# Nanobody replacements at a surface of ApaG

The nanobody in this study covered a patch of Protein ApaG from Azoarcus sp. made up of β-strands, a nearby loop and a short helix. Everything reported here about structure and binding was predicted from models of the two proteins together, and none of it was measured.

Target sequence: MSKSETYRIEVEAVAEYVEAQSNPEDDHYVFAYNITIRNTGTVAARLVSRHWVITDGTGHVQEVHGQGVVGEQPLLAPGESFRYTSGSVLETAVGTMHGSYQMEASDGHRFDAPIPAFMLAMPRVLH

Starting nanobody: QWQLVESGGGLVQAGGSLRLSCTASGFTIRGADLGWYRQTAGNEREWVAWISPEGRTKYADSVKGRFTISRDNAKNTVYLQMNSLKPEDTAVYYCAAFDWLKGGTQFYMYWGQGTPVTVSS

Computed backbone of the complex, before any changes:
């Protein structure tokens, strides 16, 4: 059995613009993203830490490192999911995010769970 | 651990009023931004109202002039006063809290369980 089948975490991110807390006149754009983390592998794994790479519309990159998510380091058994909502502030109306979670399986094996790139975008009216 | 619990939903005739409450436990709302959202079956959750720690408010256009958000930090509670209700206001209403992280560029968002509101014609 390959390691990619044994140690497999799937991550889905869905972003939305937070109009109430944004102020485009001050280049302040707030985005929320709903994260679903599923263990599709065969071994339990704990989310230890997170790494985000956030790129704004000008190409400026911000990296975020932190322990856990929402104050937790969830242990995901095979087939389990964990959901949370987080968010970021950009200085531009568009940007992208990607990253990884640092995972530790119950057998001690450490691996990264990739977070596929997703767009942060303010809704716009086309002319 | 944040827990948000909504109450005050129910069945009401068009033109009527309801007051929703959302009480936090496990932490104080004093420094939090708070909001109300609503969701109808088969649709995405829609923002309704927001209130800052300082009491500044914003509303979606669809409820402006009819709904009022307020907070009572001593009771650890946020309210949504809904007046002149219309059938299109029928939804499950959720409160949310925005927990800003140090540095002010990141946050976590916490949701309540929801309280259903039905407005009959």
């Amino acid at each position: 059995m390959s390691k990619s089948e044994t140690y497999r975490i799937e991550v889905e991110a869905v972003a939305e613009y937070v109009e109430a807390q944004s102020n485009p006149e001050d280049d302040h754009y707030v985005f929320a993203y709903n994260i679903t983390i599923r263990n599709t592998g065969t071994v339990a794994a704990r989310l230890v830490s997170r790494h985000w790479v956030i790129t704004d519309g000008t190409g400026h990159v911000q990296e975020v490192h932190g322990q856990g998510v929402v104050g937790e380091q969830p242990l995901l058994a095979p087939g389990e999911s964990f959901r949370y909502t987080s968010g970021s502030v950009l200085e531009t109306a568009v940007g992208t995010m990607h990253g990884s979670y640092q995972m530790e399986a119950s057998d001690g094996h450490r691996f990264d769970a990739p977070i596929p790139a997703f767009m942060l975008a303010m809704p716009r009216v086309l002319h | 651990q944040w827990q948000l619990v909504e109450s005050g939903g129910g069945l009401v005739q068009a033109g009527g009023s309801l007051r929703l409450s959302c009480t936090a436990s496990g932490f104080t709302i004093r420094g939090a931004d708070l909001g109300w959202y609503r969701q109808t079956a088969g649709n995405e959750r829609e923002w309704v109202a927001w209130i800052s720690p300082e009491g500044r408010t914003k509303y979606a256009d669809s409820v402006k002039g009819r709904f009022t958000i307020s907070r009572d930090n001593a009771k650890n509670t946020v309210y949504l006063q809904m007046n002149s209700l219309k059938p299109e206001d029928t939804a499950v209403y959720y409160c949310a809290a925005f927990d800003w992280l140090k540095g002010g560029t990141q946050f976590y968002m916490y949701w309540g369980q929801g309280t259903p509101v039905t407005v009959s014609s």

Residues are numbered sequentially along each chain, with no antibody numbering scheme. In the starting model, the binder's third complementarity-determining region (CDR3) lay along a target strand and made backbone-to-backbone hydrogen bonds with that strand's Thr85, Gly87 and Val89. The binder's Asp33, Trp47, Trp50, Lys58 and Phe98 gathered around Ala20 and Gln21 of the target helix. Each design was built from the running best, initially this nanobody, and compared with it.

## 1. Glutamine 106 to tyrosine

Gln106, in the binder's CDR3, rested against target Ser88 and hydrogen-bonded to it. With tyrosine in its place, the modelled interaction got weaker, and glutamine was kept.

The variant could not be placed reliably on the target, so its contacts were unknown. A rigid ring may have been unable to reproduce the fit of a slender, flexible amide beside the serine.

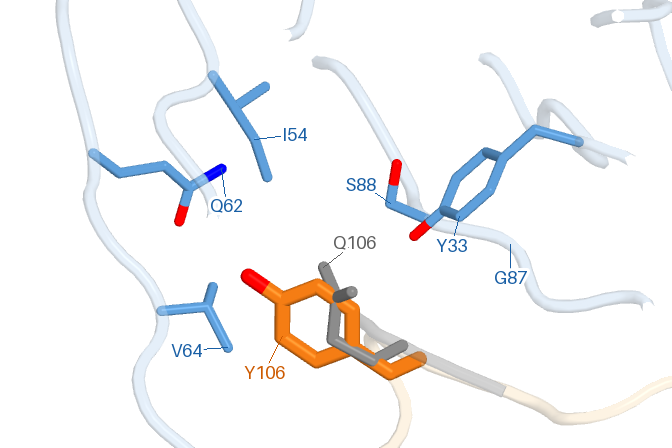
Binder glutamine 106 (gray) to tyrosine (orange), with target residues including Ile54, Val64 and Ser88 in blue. In every panel, a dashed line is a polar contact in that particular model; only those that persist from model to model count as bonds in the text.

## 2. Tryptophan 100 to isoleucine

The binder's Trp100, also in CDR3, lay against target Val30 and Val89. Replacing it with isoleucine was predicted to diminish binding, so the running best was unchanged.

No dependable model of the complex emerged. Isoleucine is hydrophobic but much smaller than tryptophan, which suggested that the reach or breadth of the indole ring mattered here.

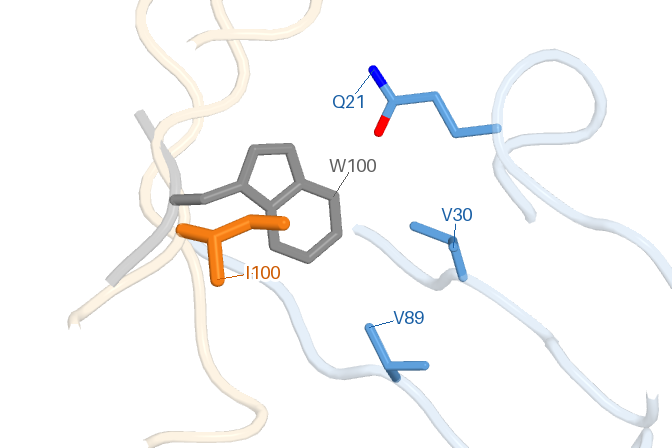
Binder tryptophan 100 to isoleucine, beside target Gln21, Val30 and Val89.

## 3. Lysine 58 to arginine

In CDR2, the binder's Lys58 touched target Ala20 and hydrogen-bonded to its backbone. The arginine design was predicted to bind about as well as the running best and was not adopted.

Arginine's branched tip bonded to the backbone of target Glu19, Ala20 and Ser22. Elsewhere, binder Tyr108 lost its hydrogen bond to the backbone of target Val70. The added bonds may have been worth little because exposed polar groups must give up water to pair with each other.

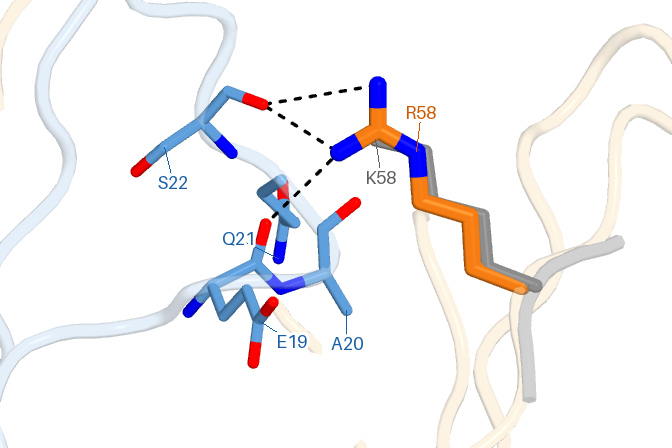
Binder lysine 58 to arginine, with target Glu19, Ala20, Gln21 and Ser22.

## 4. Methionine 109 to glutamate

Met109 of the binder's CDR3 paired its backbone with that of target Thr85 and also leaned against that residue. The predicted effect of glutamate was strongly negative, and methionine stayed.

The variant's position on the target was uncertain. Glutamate can form the same backbone bond in principle, so the likelier cause was the exchange of a nonpolar side chain for a charge that is costly to shield from water.

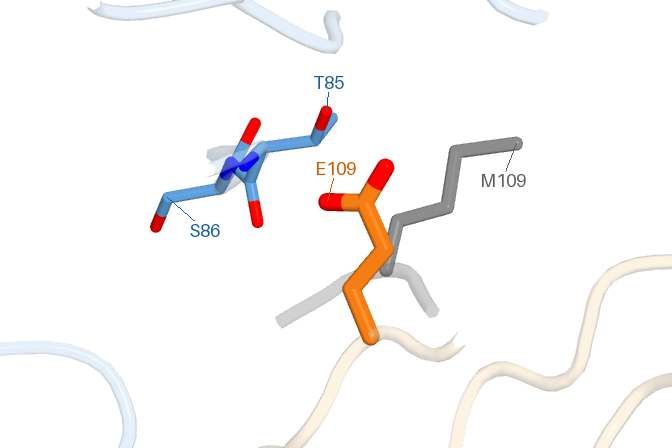
Binder methionine 109 to glutamate, laid onto the earlier design's pose near target Thr85 and Ser86.

## 5. Tyrosine 108 to phenylalanine

The binder's Tyr108, in CDR3, sat among target Val69, Val70, Tyr84 and Ser86, with hydrogen bonds to target Arg50 and the Val70 backbone. Phenylalanine, which lacks only the hydroxyl, was predicted to boost binding. This design became the running best.

Both hydrogen bonds disappeared, but the ring kept its neighbours and now pressed against Arg50. Binder Phe107 also gained contact with target Ser86, as did binder Tyr110 with target Val70. The hydroxyl may have cost more to bury in this partly hydrophobic site than its bonds repaid, and removing it may have let the loop settle closer.

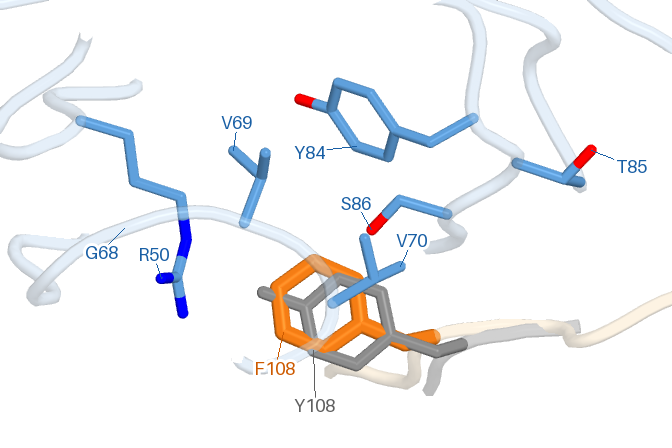
Binder tyrosine 108 to phenylalanine, among target Arg50, Val69, Val70, Tyr84 and Ser86.

## 6. Threonine 105 to leucine

In the running best, Thr105 of the binder's CDR3 hydrogen-bonded to target Gln62 and shared a backbone bond with target Val89. Leucine left predicted binding essentially unchanged, and threonine was retained.

The bond to Gln62 was lost while the backbone pairing survived. This position therefore seemed to contribute mainly through its main chain.

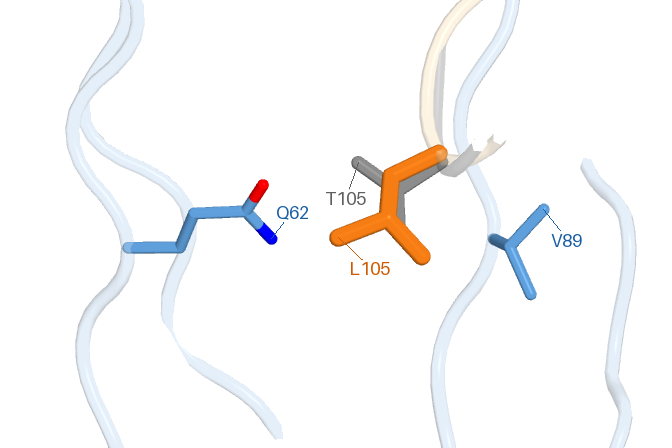
Binder threonine 105 to leucine, near target Gln62 and Val89.

## 7. Phenylalanine 108 to leucine

The binder's Phe108 was in contact with target Arg50, Val69, Val70, Tyr84 and Ser86. A design with leucine there was predicted to bind far worse and was set aside.

The modelling gave no trustworthy arrangement of the two chains. Hydrophobicity alone appeared insufficient, perhaps because a smaller, branched side chain could not span the site as a flat ring did.

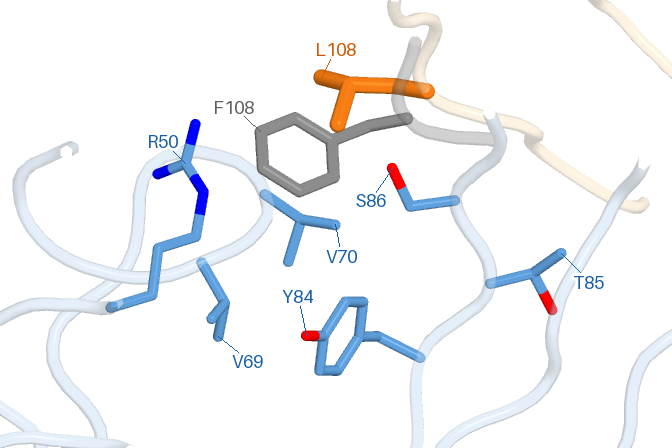
Binder phenylalanine 108 to leucine, with target Arg50, Val69, Val70 and Tyr84.

## 8. Phenylalanine 107 to tyrosine

Phe107, in the binder's CDR3, touched target Val30, Ala32, Ser86 and Gly87, and its backbone hydrogen-bonded to the last two. The modelled interaction became weaker with tyrosine, so phenylalanine remained.

Tyrosine preserved those bonds and added one to the backbone of target Phe31, but no longer touched Ala32. As at binder position 108, a hydroxyl in largely nonpolar surroundings may have been a net cost even when it found a partner.

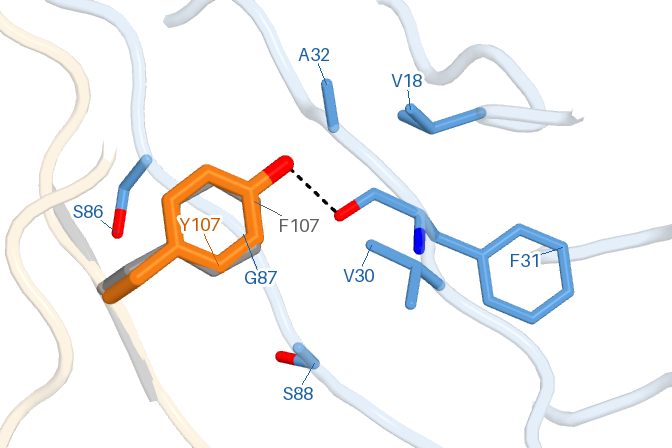
Binder phenylalanine 107 to tyrosine, beside target Val30, Phe31, Ala32, Ser86 and Gly87.

## 9. Tryptophan 100 to lysine

At this stage, the binder's Trp100 rested on target Val89. Lysine had a negative predicted effect and was not carried forward.

The new side chain made no lasting contact with the target, although binder Phe107 picked up contact with target Ser88. A flexible, charged chain probably preferred water to the valine surface. Together with the isoleucine result, this pointed to a preference for a broad ring.

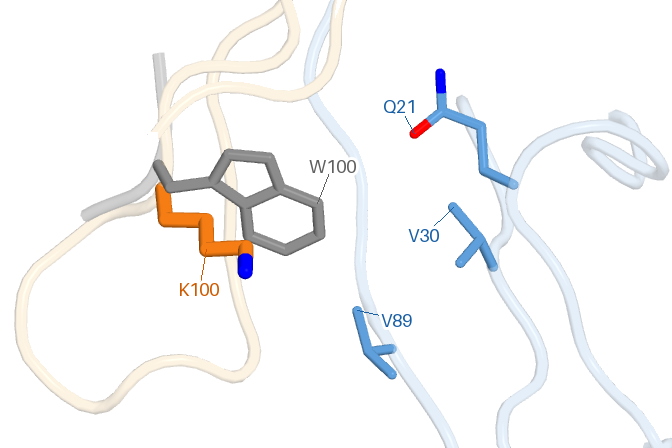
Binder tryptophan 100 to lysine, with target Gln21, Val30 and Val89.

## 10. Phenylalanine 108 to valine

This design put valine in place of binder Phe108, the ring lodged among target Arg50, Val69, Val70, Tyr84 and Ser86. The replacement was predicted to diminish binding greatly, and the running best stood.

As with leucine, the complex could not be modelled with confidence. Valine is shorter still, and both results were consistent with a site that needed an aromatic ring to fill it.

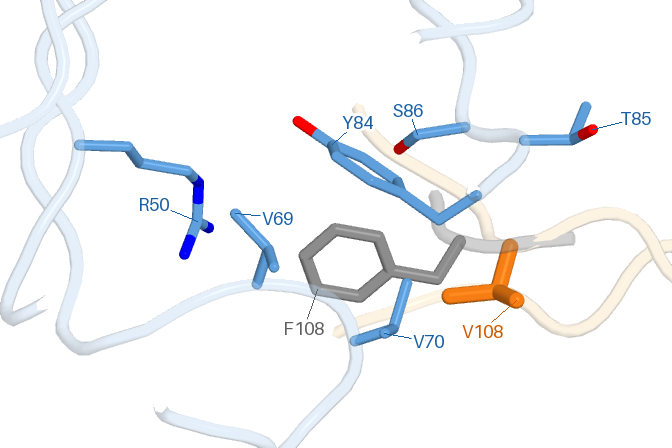
Binder phenylalanine 108 to valine, among target Arg50, Val69, Val70, Tyr84 and Ser86.

## 11. Phenylalanine 98 to leucine

Near the start of CDR3, the binder's Phe98 lay against Gln21 of the target helix. With leucine, the modelled interaction got stronger, and Leu98 joined Phe108 in the running best.

Leucine touched the same glutamine, so the contacts did not explain the gain. Possibly a smaller, more adaptable side chain fitted more easily against the helix.

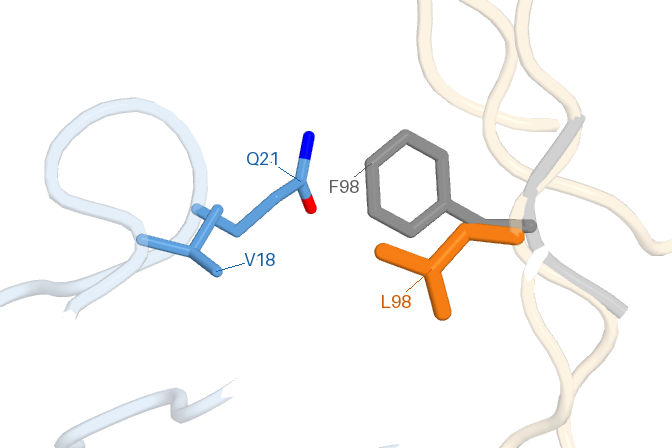
Binder phenylalanine 98 to leucine, near target Val18 and Gln21.

## 12. Isoleucine 29 to phenylalanine

Ile29, in the binder's CDR1, had no persistent contact with the target. The phenylalanine design was predicted to bind better and became the running best.

Phe29 did not engage the target consistently either, leaving the improvement unexplained. An indirect effect on how the nanobody's loops were supported was possible but was not shown.

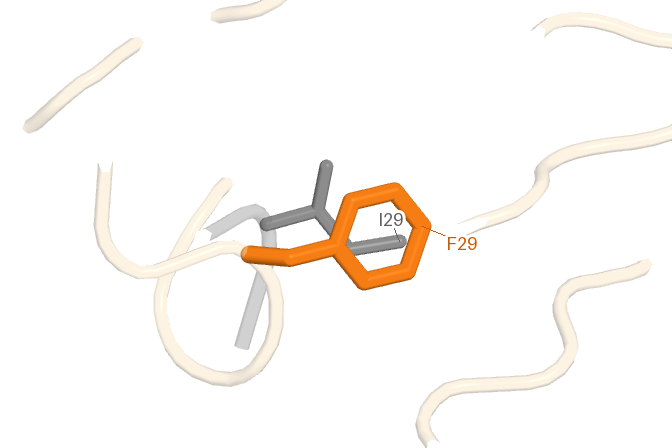
Binder isoleucine 29 to phenylalanine, with no target residue close enough to be drawn.

## 13. Phenylalanine 107 to histidine

The binder's Phe107 now lay over target Val30, Ser86 and Gly87, with its backbone hydrogen bonds intact. Histidine made the modelled interaction much weaker and was discarded.

No reliable binding geometry was found. Histidine's ring is smaller and more polar, so this result and the tyrosine one both suggested that the surface favored a wholly nonpolar ring.

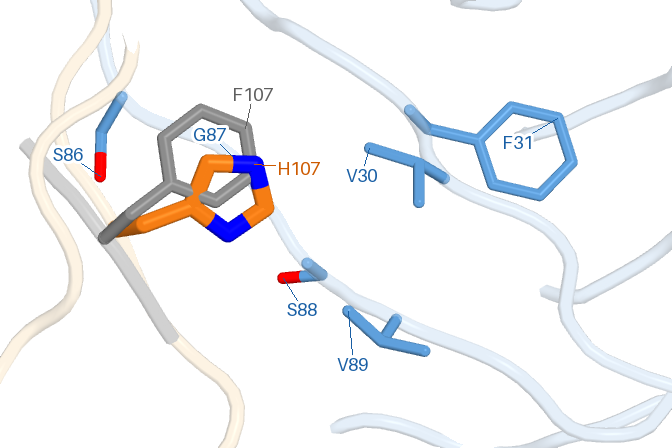
Binder phenylalanine 107 to histidine, beside target Val30, Phe31, Ser86 and Gly87.

## 14. Tyrosine 110 to histidine

Tyr110, at the end of the binder's CDR3, leaned on Val70 in the target loop. The predicted effect of histidine was negative, and tyrosine was kept.

His110 held no stable contact with the target. The smaller, more polar ring probably covered the valine less well.

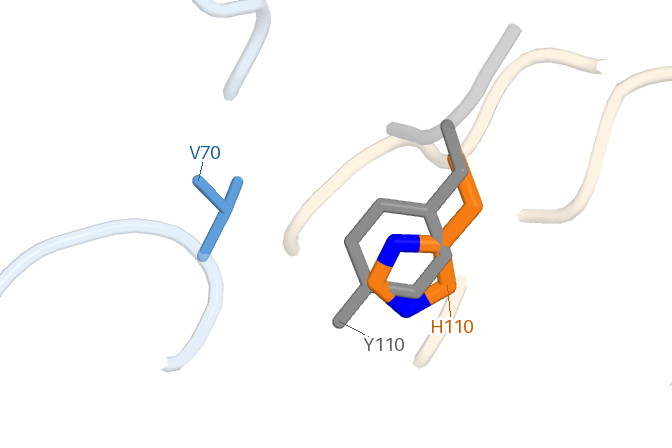
Binder tyrosine 110 to histidine, next to target Val70.

## 15. Glutamine 106 to tryptophan

In the running best, binder Gln106 touched target Val64 and Ser88 and hydrogen-bonded to the serine. The tryptophan design was predicted to bind far worse, so glutamine stayed.

The indole reached target Trp52, Ile54 and Met97 as well as Val64 and Ser88, and binder Phe107 gained contact with Ser88. However, the hydrogen bond to that serine was gone. Since tyrosine had also fared poorly here, a bulky ring may have strained the fit while displacing a useful polar group. The contacts alone did not account for so large a loss.

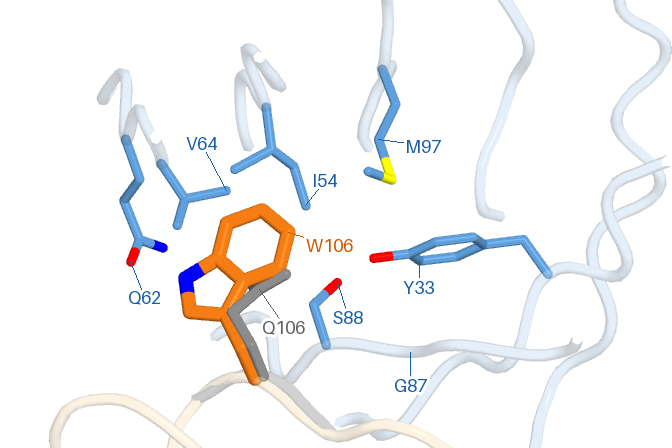
Binder glutamine 106 to tryptophan, with target Ile54, Val64, Ser88 and Met97.

## The overall best design

The best design came from design 12 and carried three replacements: isoleucine 29 to phenylalanine, phenylalanine 98 to leucine and tyrosine 108 to phenylalanine. It was predicted to bind far better than the starting nanobody, and its interface was modelled with confidence.

Final nanobody: QWQLVESGGGLVQAGGSLRLSCTASGFTFRGADLGWYRQTAGNEREWVAWISPEGRTKYADSVKGRFTISRDNAKNTVYLQMNSLKPEDTAVYYCAALDWLKGGTQFFMYWGQGTPVTVSS

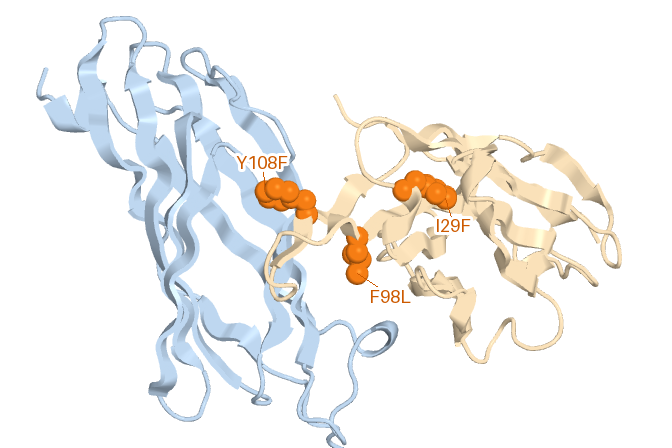
The whole final complex, with ApaG pale blue, the nanobody pale orange and the side chains that differ from the start as orange spheres.

## What ApaG wants from a binder

The predictions favored a CDR3 that paired its backbone, at binder positions 105, 107 and 109, with the target strand from Thr85 to Val89. Along that stretch they preferred phenylalanine at 107, over target Val30, and at 108, among target Arg50, Val69, Val70 and Tyr84. Glutamine suited binder position 106, beside target Ser88, and nonpolar methionine suited 109, against target Thr85.

Around this core, the models favored the broad rings of binder Trp100 and Tyr110 on target Val89 and Val70, respectively. They also preferred leucine at binder position 98, facing the helix, and phenylalanine at 29, both for unclear reasons. Arginine at 58 and leucine at 105 were tolerated without benefit.

The predictions argued against bulky rings at binder position 106, ring hydroxyls at 107 and 108, smaller aliphatic side chains at 100 and 108, histidine at 107 and 110, and the charges tried at 100 and 109. Overall, they rewarded well-fitted nonpolar side chains more than extra hydrogen bonds or wider contact.